Q: The target is a PilZ domain-containing protein from Marinobacter: MSGADRRQHLRTAMSATIRLVHDELGEFTFSTADVSDGGLFIIVGDQAFEPAIGDLVTVQVQGMPVPAPILDMKVVRRTDDGLGLRFELDPAQEGAS

The starting antibody Fv, numbered sequentially along each chain, is: VH: QVQLVQSGAEVKKPGSSVKVSCKASGGTISYLLVSWVRQAPGQGLEWMGWIEPALGLTNYAQKFQGRVIITADESSNTAYMELNSLKSEDTAVYYCAKSRDPDYYDDDSPTNGGVAIWGQGTMVTVSS VL: DIVLTQTPLSLPVSLGDQASISCRSSQSLLDDIGNNYLHWYLQKPGQSPKLLIYKGSNRESGVPDRFSGSGSGTDFTLKISRVEAEDLGVYFCSQDLTSATRTFGAGTKLELK

A: All structures and binding effects here are computed, so however plausible they seem, none is a measurement.

Q: The first trial is heavy D108E with light L29P. Neither original residue has a steady hold on the target. What happens?

A: The prediction is about level, so the starting design remains the baseline. The pose shifts: heavy E108 hydrogen-bonds through its backbone to target R77, and heavy Y104 meets target V76, while light P29 finds no lasting partner. The added contacts bring no clear advantage.

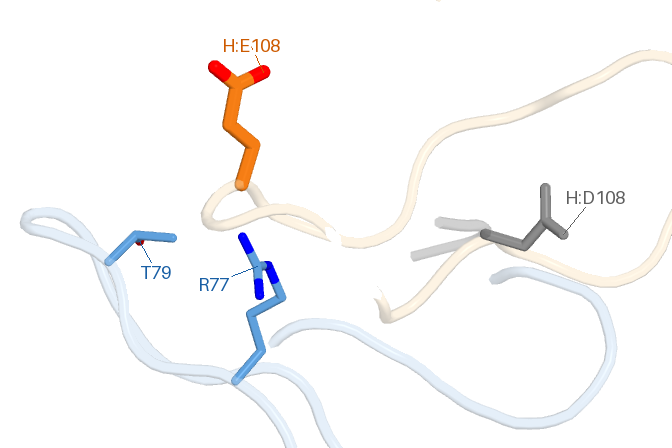
Heavy D108E near target R77 and T79, with the old binder laid onto the new pose; in close-ups, old side chains are gray, new ones orange and target residues blue. Each close-up shows one of several predicted models, with close polar atoms joined by dashes; only those that persist from model to model count as bonds in the text.

Q: What about heavy L57T/Y105I? L57, in CDR-H2, rests against target M14 and A16, while Y105 has no regular contact.

A: The pair is expected to hurt badly, and no reliable pose emerges. Smaller, more polar threonine may cover that hydrophobic patch poorly, but either mutation could be responsible.

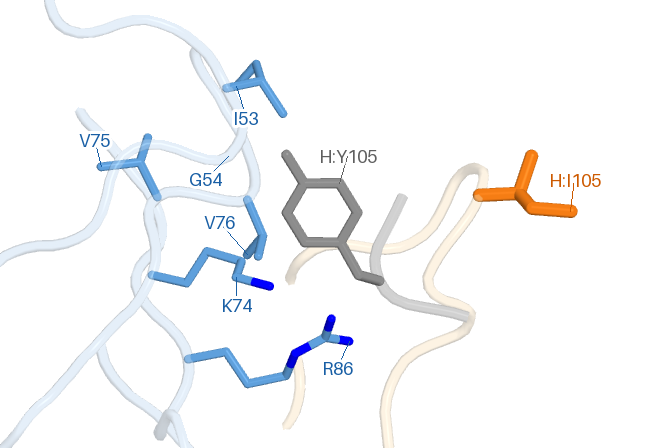
Heavy Y105I, laid onto the earlier design's pose, near target K74, V75, V76 and R86.

Q: Suppose heavy L57 becomes aromatic instead, in heavy L57F/S99Q? Heavy S99 lies against target D37.

A: This falls far behind in the prediction, with no trustworthy placement on the target. Both side chains grow, so crowding at either site is a possible cause.

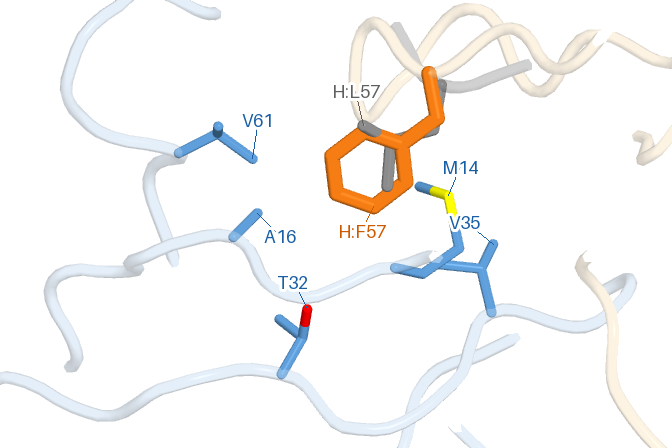
Heavy L57F near target M14, A16 and V35.

Q: Next is heavy E52V with light S99T. Heavy E52 hydrogen-bonds to the backbone of target G39 and touches F87. Light S99 bonds to target D34 through both backbone and side chain.

A: The calculation has no real preference, and the baseline stays. Heavy V52 keeps target F87 but gives up the G39 bond, while light T99 retains only the side-chain bond to D34. Heavy L55 also reaches target L71. The glutamate appears dispensable, perhaps because a nonpolar group suits the neighboring phenylalanine.

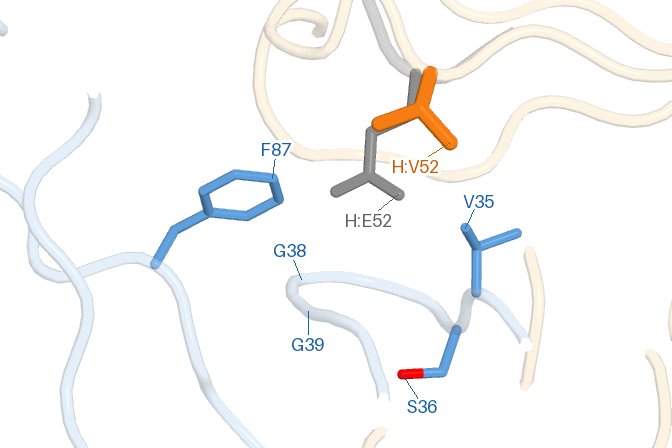
Heavy E52V near target V35, G39 and F87.

Q: How does heavy L33I/D106G fare? L33, in CDR-H1, sits against target V35 and S36; D106 makes no consistent contact.

A: By the model, it is much less likely to bind, and its pose is uncertain. Isoleucine branches nearer the backbone and may fit poorly, or glycine may loosen CDR-H3.

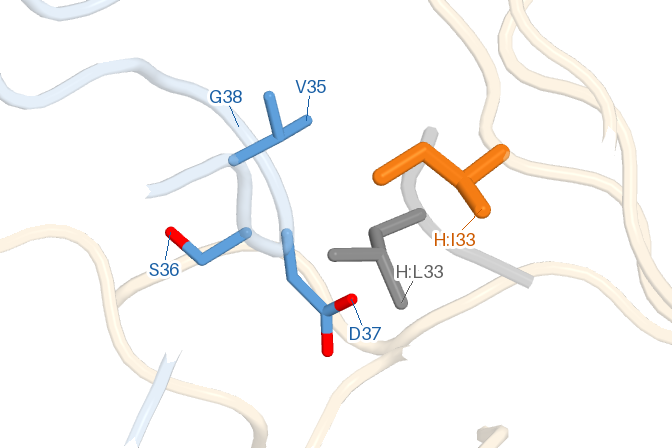
Heavy L33I near target V35, S36 and D37.

Q: And heavy G27D with light S28E? The glycine only grazes target E94 and S97, and the serine has no stable partner.

A: The predicted standing hardly moves, so neither is kept. Light E28 forms a salt bridge with target R6, and heavy D27 brushes target Q93. Such peripheral contacts may be too exposed to water to add much.

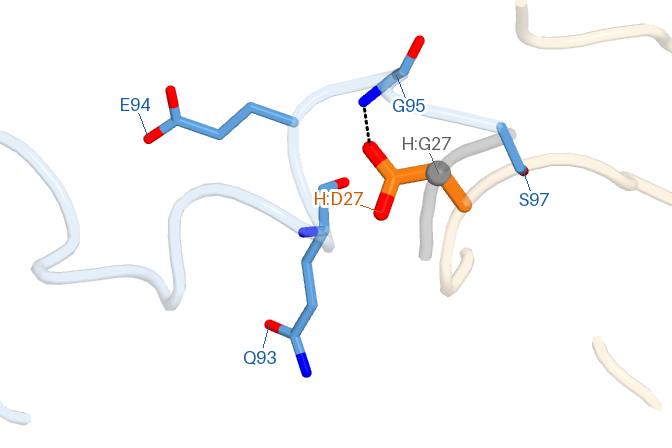
Heavy G27D near target Q93, E94 and S97.

Q: Heavy L57F returns, now with light D32Y. The leucine covers target M14 and A16, and the aspartate touches target R6.

A: The calculation disfavors it and yields no dependable pose. Every replacement of heavy L57 has now accompanied a loss, which suggests leucine's size and shape suit the patch, though another mutation was always present.

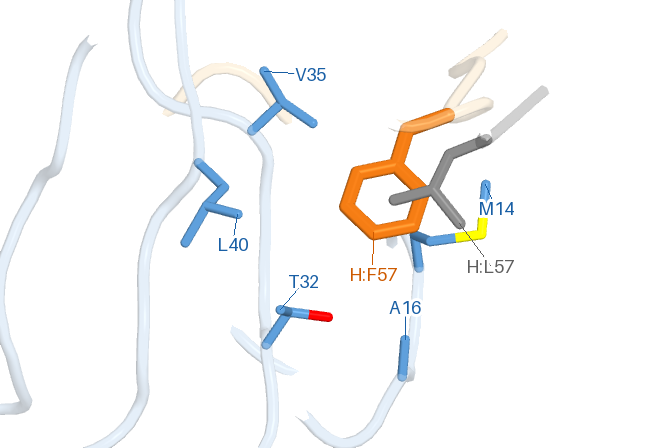
Heavy L57F near target M14, A16 and L40.

Q: What of heavy E52M/V115W? E52 has its contacts with target G39 and F87, while V115, in CDR-H3, has none that persist.

A: It comes out ahead in the prediction, and both mutations enter the baseline. Heavy M52 packs against target F87 without the G39 bond, and W115 just skims target D37. Heavy L55, D101 and P102 gain contacts with target L71, L89 and G38, respectively. Flexible, uncharged methionine may fit this hydrophobic spot better than glutamate, though tryptophan could also contribute by shaping the loop.

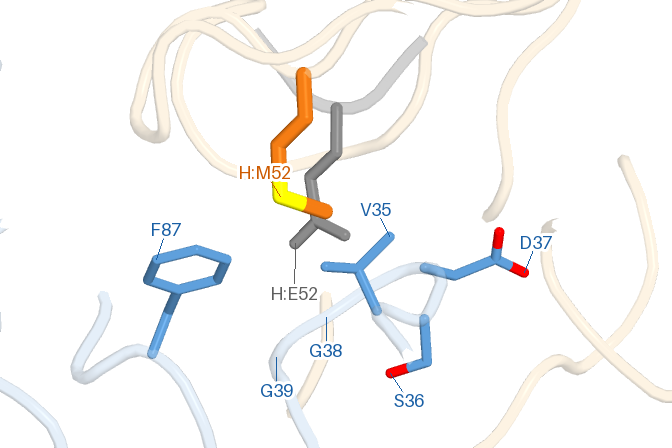
Heavy E52M near target V35, G39 and F87.

Q: On that baseline, what does heavy S109T with light T98R do? Heavy S109 hydrogen-bonds to target R77, and light T98 touches target A13.

A: The pair is expected to hurt. Heavy T109 still meets target R77 but loses the bond, and light R98 trades A13 for glancing contacts with target H9, T12 and D34. Heavy L33 and A54 also lose touch with target S36 and F87, so the bulkier residues may disturb the wider fit.

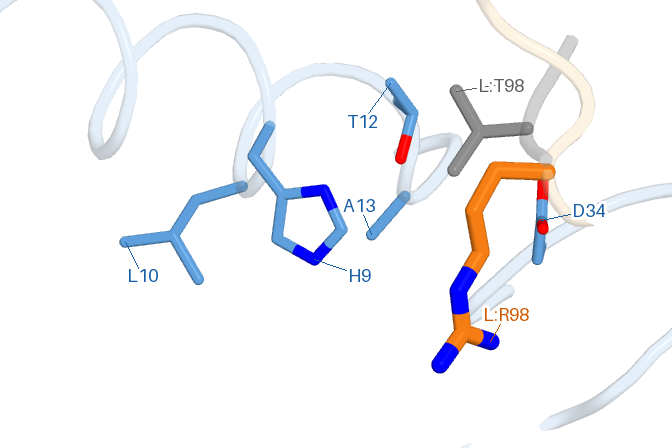
Light T98R near target H9, T12, A13 and D34.

Q: Now take light D31Y/R102P. D31 forms a salt bridge with target R77, and R102 lightly touches target D37.

A: The calculation strongly disfavors this variant. The pose moves, light Y31 settles against target L10, and light P102 has no steady contact. Heavy K98 gains a salt bridge to target D37, but heavy S99, D101 and P102 lose contacts. Removing the charge pair with R77, or constraining CDR-L3 with proline, could underlie the loss.

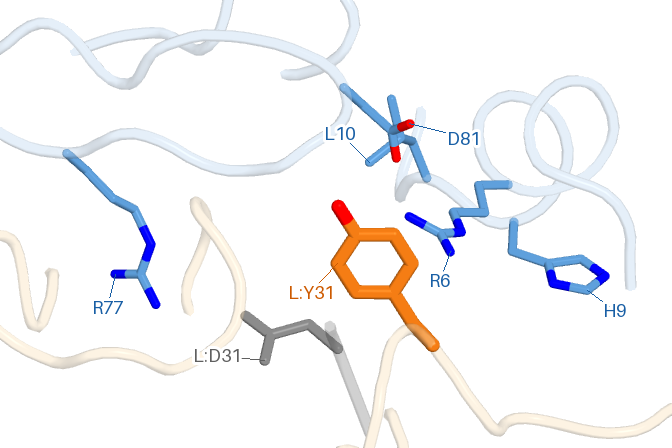
Light D31Y near target L10 and R77.

Q: What if both serines at position 99 change, as heavy S99A and light S99Y? The heavy one touches target D37; the light one bonds to target D34 and contacts V35.

A: Binding becomes far less likely, by the model, and no pose is convincing. Alanine removes a hydroxyl beside an aspartate, while tyrosine may be too large for a site that tolerated threonine. Their effects cannot be separated.

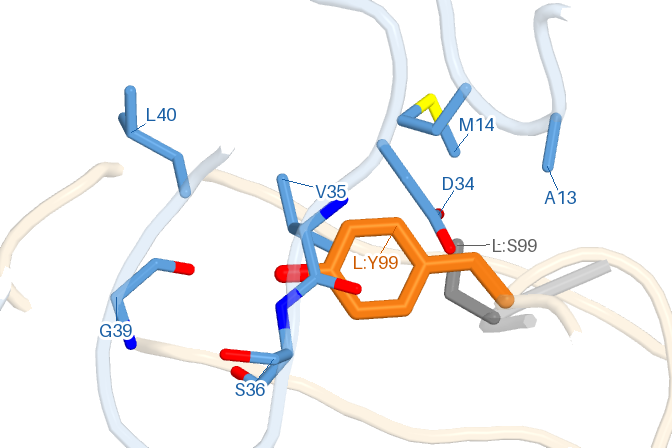
Light S99Y, laid onto the earlier design's pose, near target D34, V35 and S36.

Q: Then comes heavy L32T/M52K. L32 lies against target D37, and M52 against target F87.

A: This lands behind the baseline in the prediction. Heavy T32 keeps D37, and K52 touches target V35 and F87 while bonding to the backbone of S36 and D37. Those bonds may not repay the cost of tucking a charge beside hydrophobic residues.

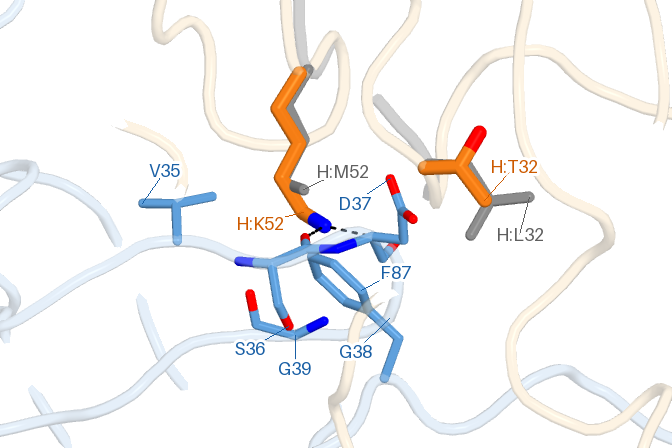
Heavy M52K and L32T near target V35, S36, D37 and F87.

Q: How about heavy Y31A with light S28L? The tyrosine packs against target F87 and L89, and the serine has no fixed partner.

A: Little change is expected, and the baseline holds. Heavy A31 still reaches both residues, while light L28 picks up target M1 and R6, and a few contacts elsewhere drop out. The aromatic ring seems unnecessary, unless the leucine offsets its loss.

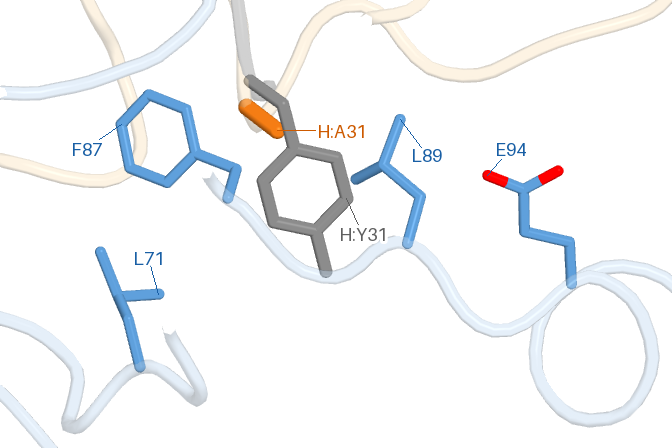
Heavy Y31A near target F87 and L89.

Q: Heavy L32T appears again, in heavy L32T/P110T. L32 touches target D37. P110, in CDR-H3, bonds through its backbone to target S36 and lies against G39, F41, V76, G84, L85 and R86.

A: The calculation strongly favors this pair, which joins the baseline. Heavy T32 stays on D37, while T110 keeps only the S36 bond and the R86 contact. Heavy Y31 and L33 gain backbone hydrogen bonds to target G38 and D37, and heavy M52 reaches target V35. Replacing rigid proline may let the loops settle more closely around this stretch, although T32 may share the credit. Its presence here also makes lysine the likelier problem in heavy L32T/M52K.

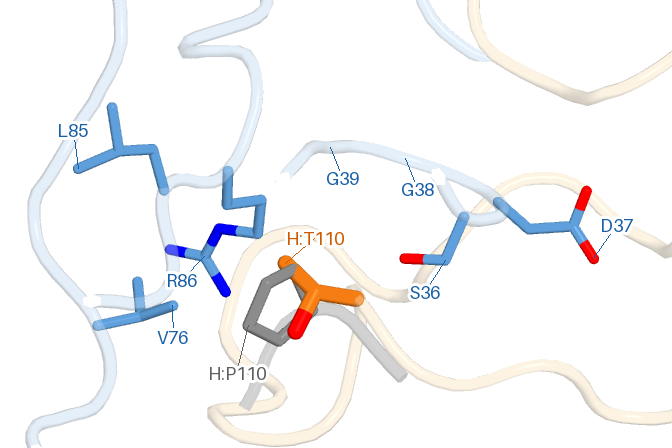
Heavy P110T near target S36, V76 and R86.

Q: From there, what about heavy M52K/T110N? M52 contacts target V35 and F87, and T110 holds target S36 and R86.

A: It trails by a wide margin in the prediction. Heavy K52 again bonds to the target backbone at S36 and D37, and N110 adds bonds to target R77 and the backbone of L40 and L85. However, heavy Y31, L33 and S99 lose their hydrogen bonds to target G38 and D37. Lysine may be competing for that stretch, though asparagine could also be at fault.

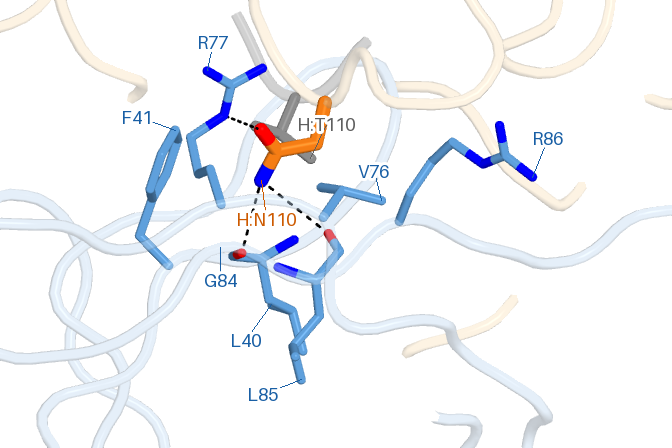
Heavy T110N near target L40, R77 and L85.

Q: And heavy D103R/T110F? D103 only skirts target R86 and E94, while T110 has its S36 bond and R86 contact.

A: It is expected neither to help nor to hurt, so the baseline stands. Heavy R103 stays marginal. F110 loses the S36 bond but spreads over target G39, F41, V76, G84, L85 and R86, while heavy Y104 and D106 lose backbone bonds to R86. Wider packing may simply balance the missing bonds.

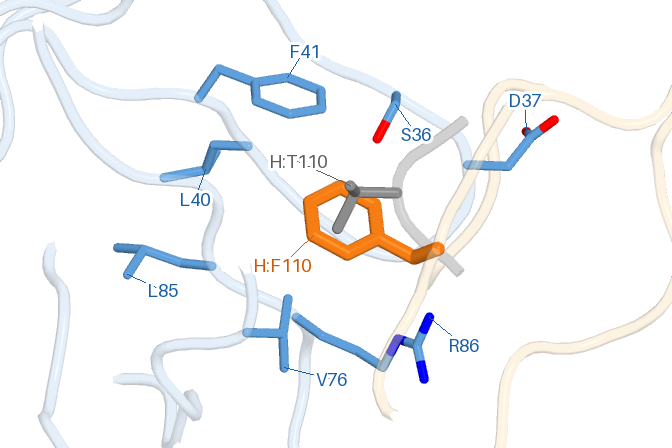
Heavy T110F near target F41, V76 and R86.

Q: Which design is best overall?

A: The one carrying heavy L32T/E52M/P110T/V115W, with the light chain unchanged. It comes out far ahead of the start in the prediction, with a confidently modelled interface: VH: QVQLVQSGAEVKKPGSSVKVSCKASGGTISYTLVSWVRQAPGQGLEWMGWIMPALGLTNYAQKFQGRVIITADESSNTAYMELNSLKSEDTAVYYCAKSRDPDYYDDDSTTNGGWAIWGQGTMVTVSS VL: DIVLTQTPLSLPVSLGDQASISCRSSQSLLDDIGNNYLHWYLQKPGQSPKLLIYKGSNRESGVPDRFSGSGSGTDFTLKISRVEAEDLGVYFCSQDLTSATRTFGAGTKLELK

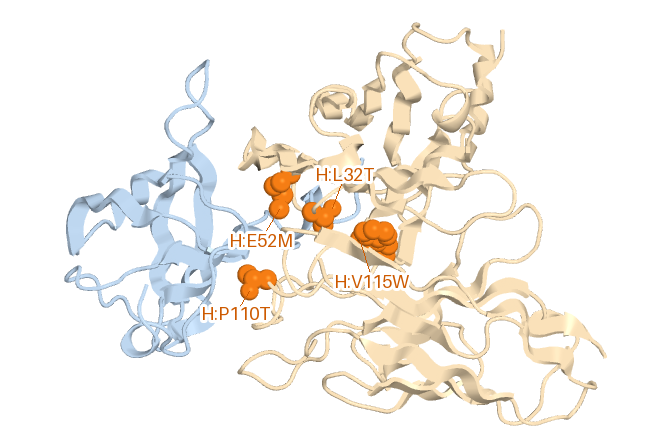
The final complex, with the target pale blue, the binder pale orange and side chains that differ from the start as orange spheres.

Q: What does this target want from a binder?

A: The predictions favor nonpolar CDR-H2 side chains on its hydrophobic surface: methionine at heavy 52 against target V35 and F87, alanine at 54 on F87, leucine at 55 against L40, V61 and F87, and leucine at 57 on M14 and A16, with heavy W50 alongside.

They also favor hydrogen bonds along target D34 to G38, from small hydroxyl side chains at heavy and light 99 and the backbones of heavy 31, 33 and 110. Heavy Y104 and D106 add backbone bonds to target R86. Threonines at heavy 32 and 110 are favored together, although 110 also appears to tolerate phenylalanine.

Since the mutations came in pairs, the cautions are inferences: avoid lysine at heavy 52, bulky residues at either position 99, and replacing heavy L33 or L57. Extra contacts, especially at the periphery, do not by themselves improve predicted binding.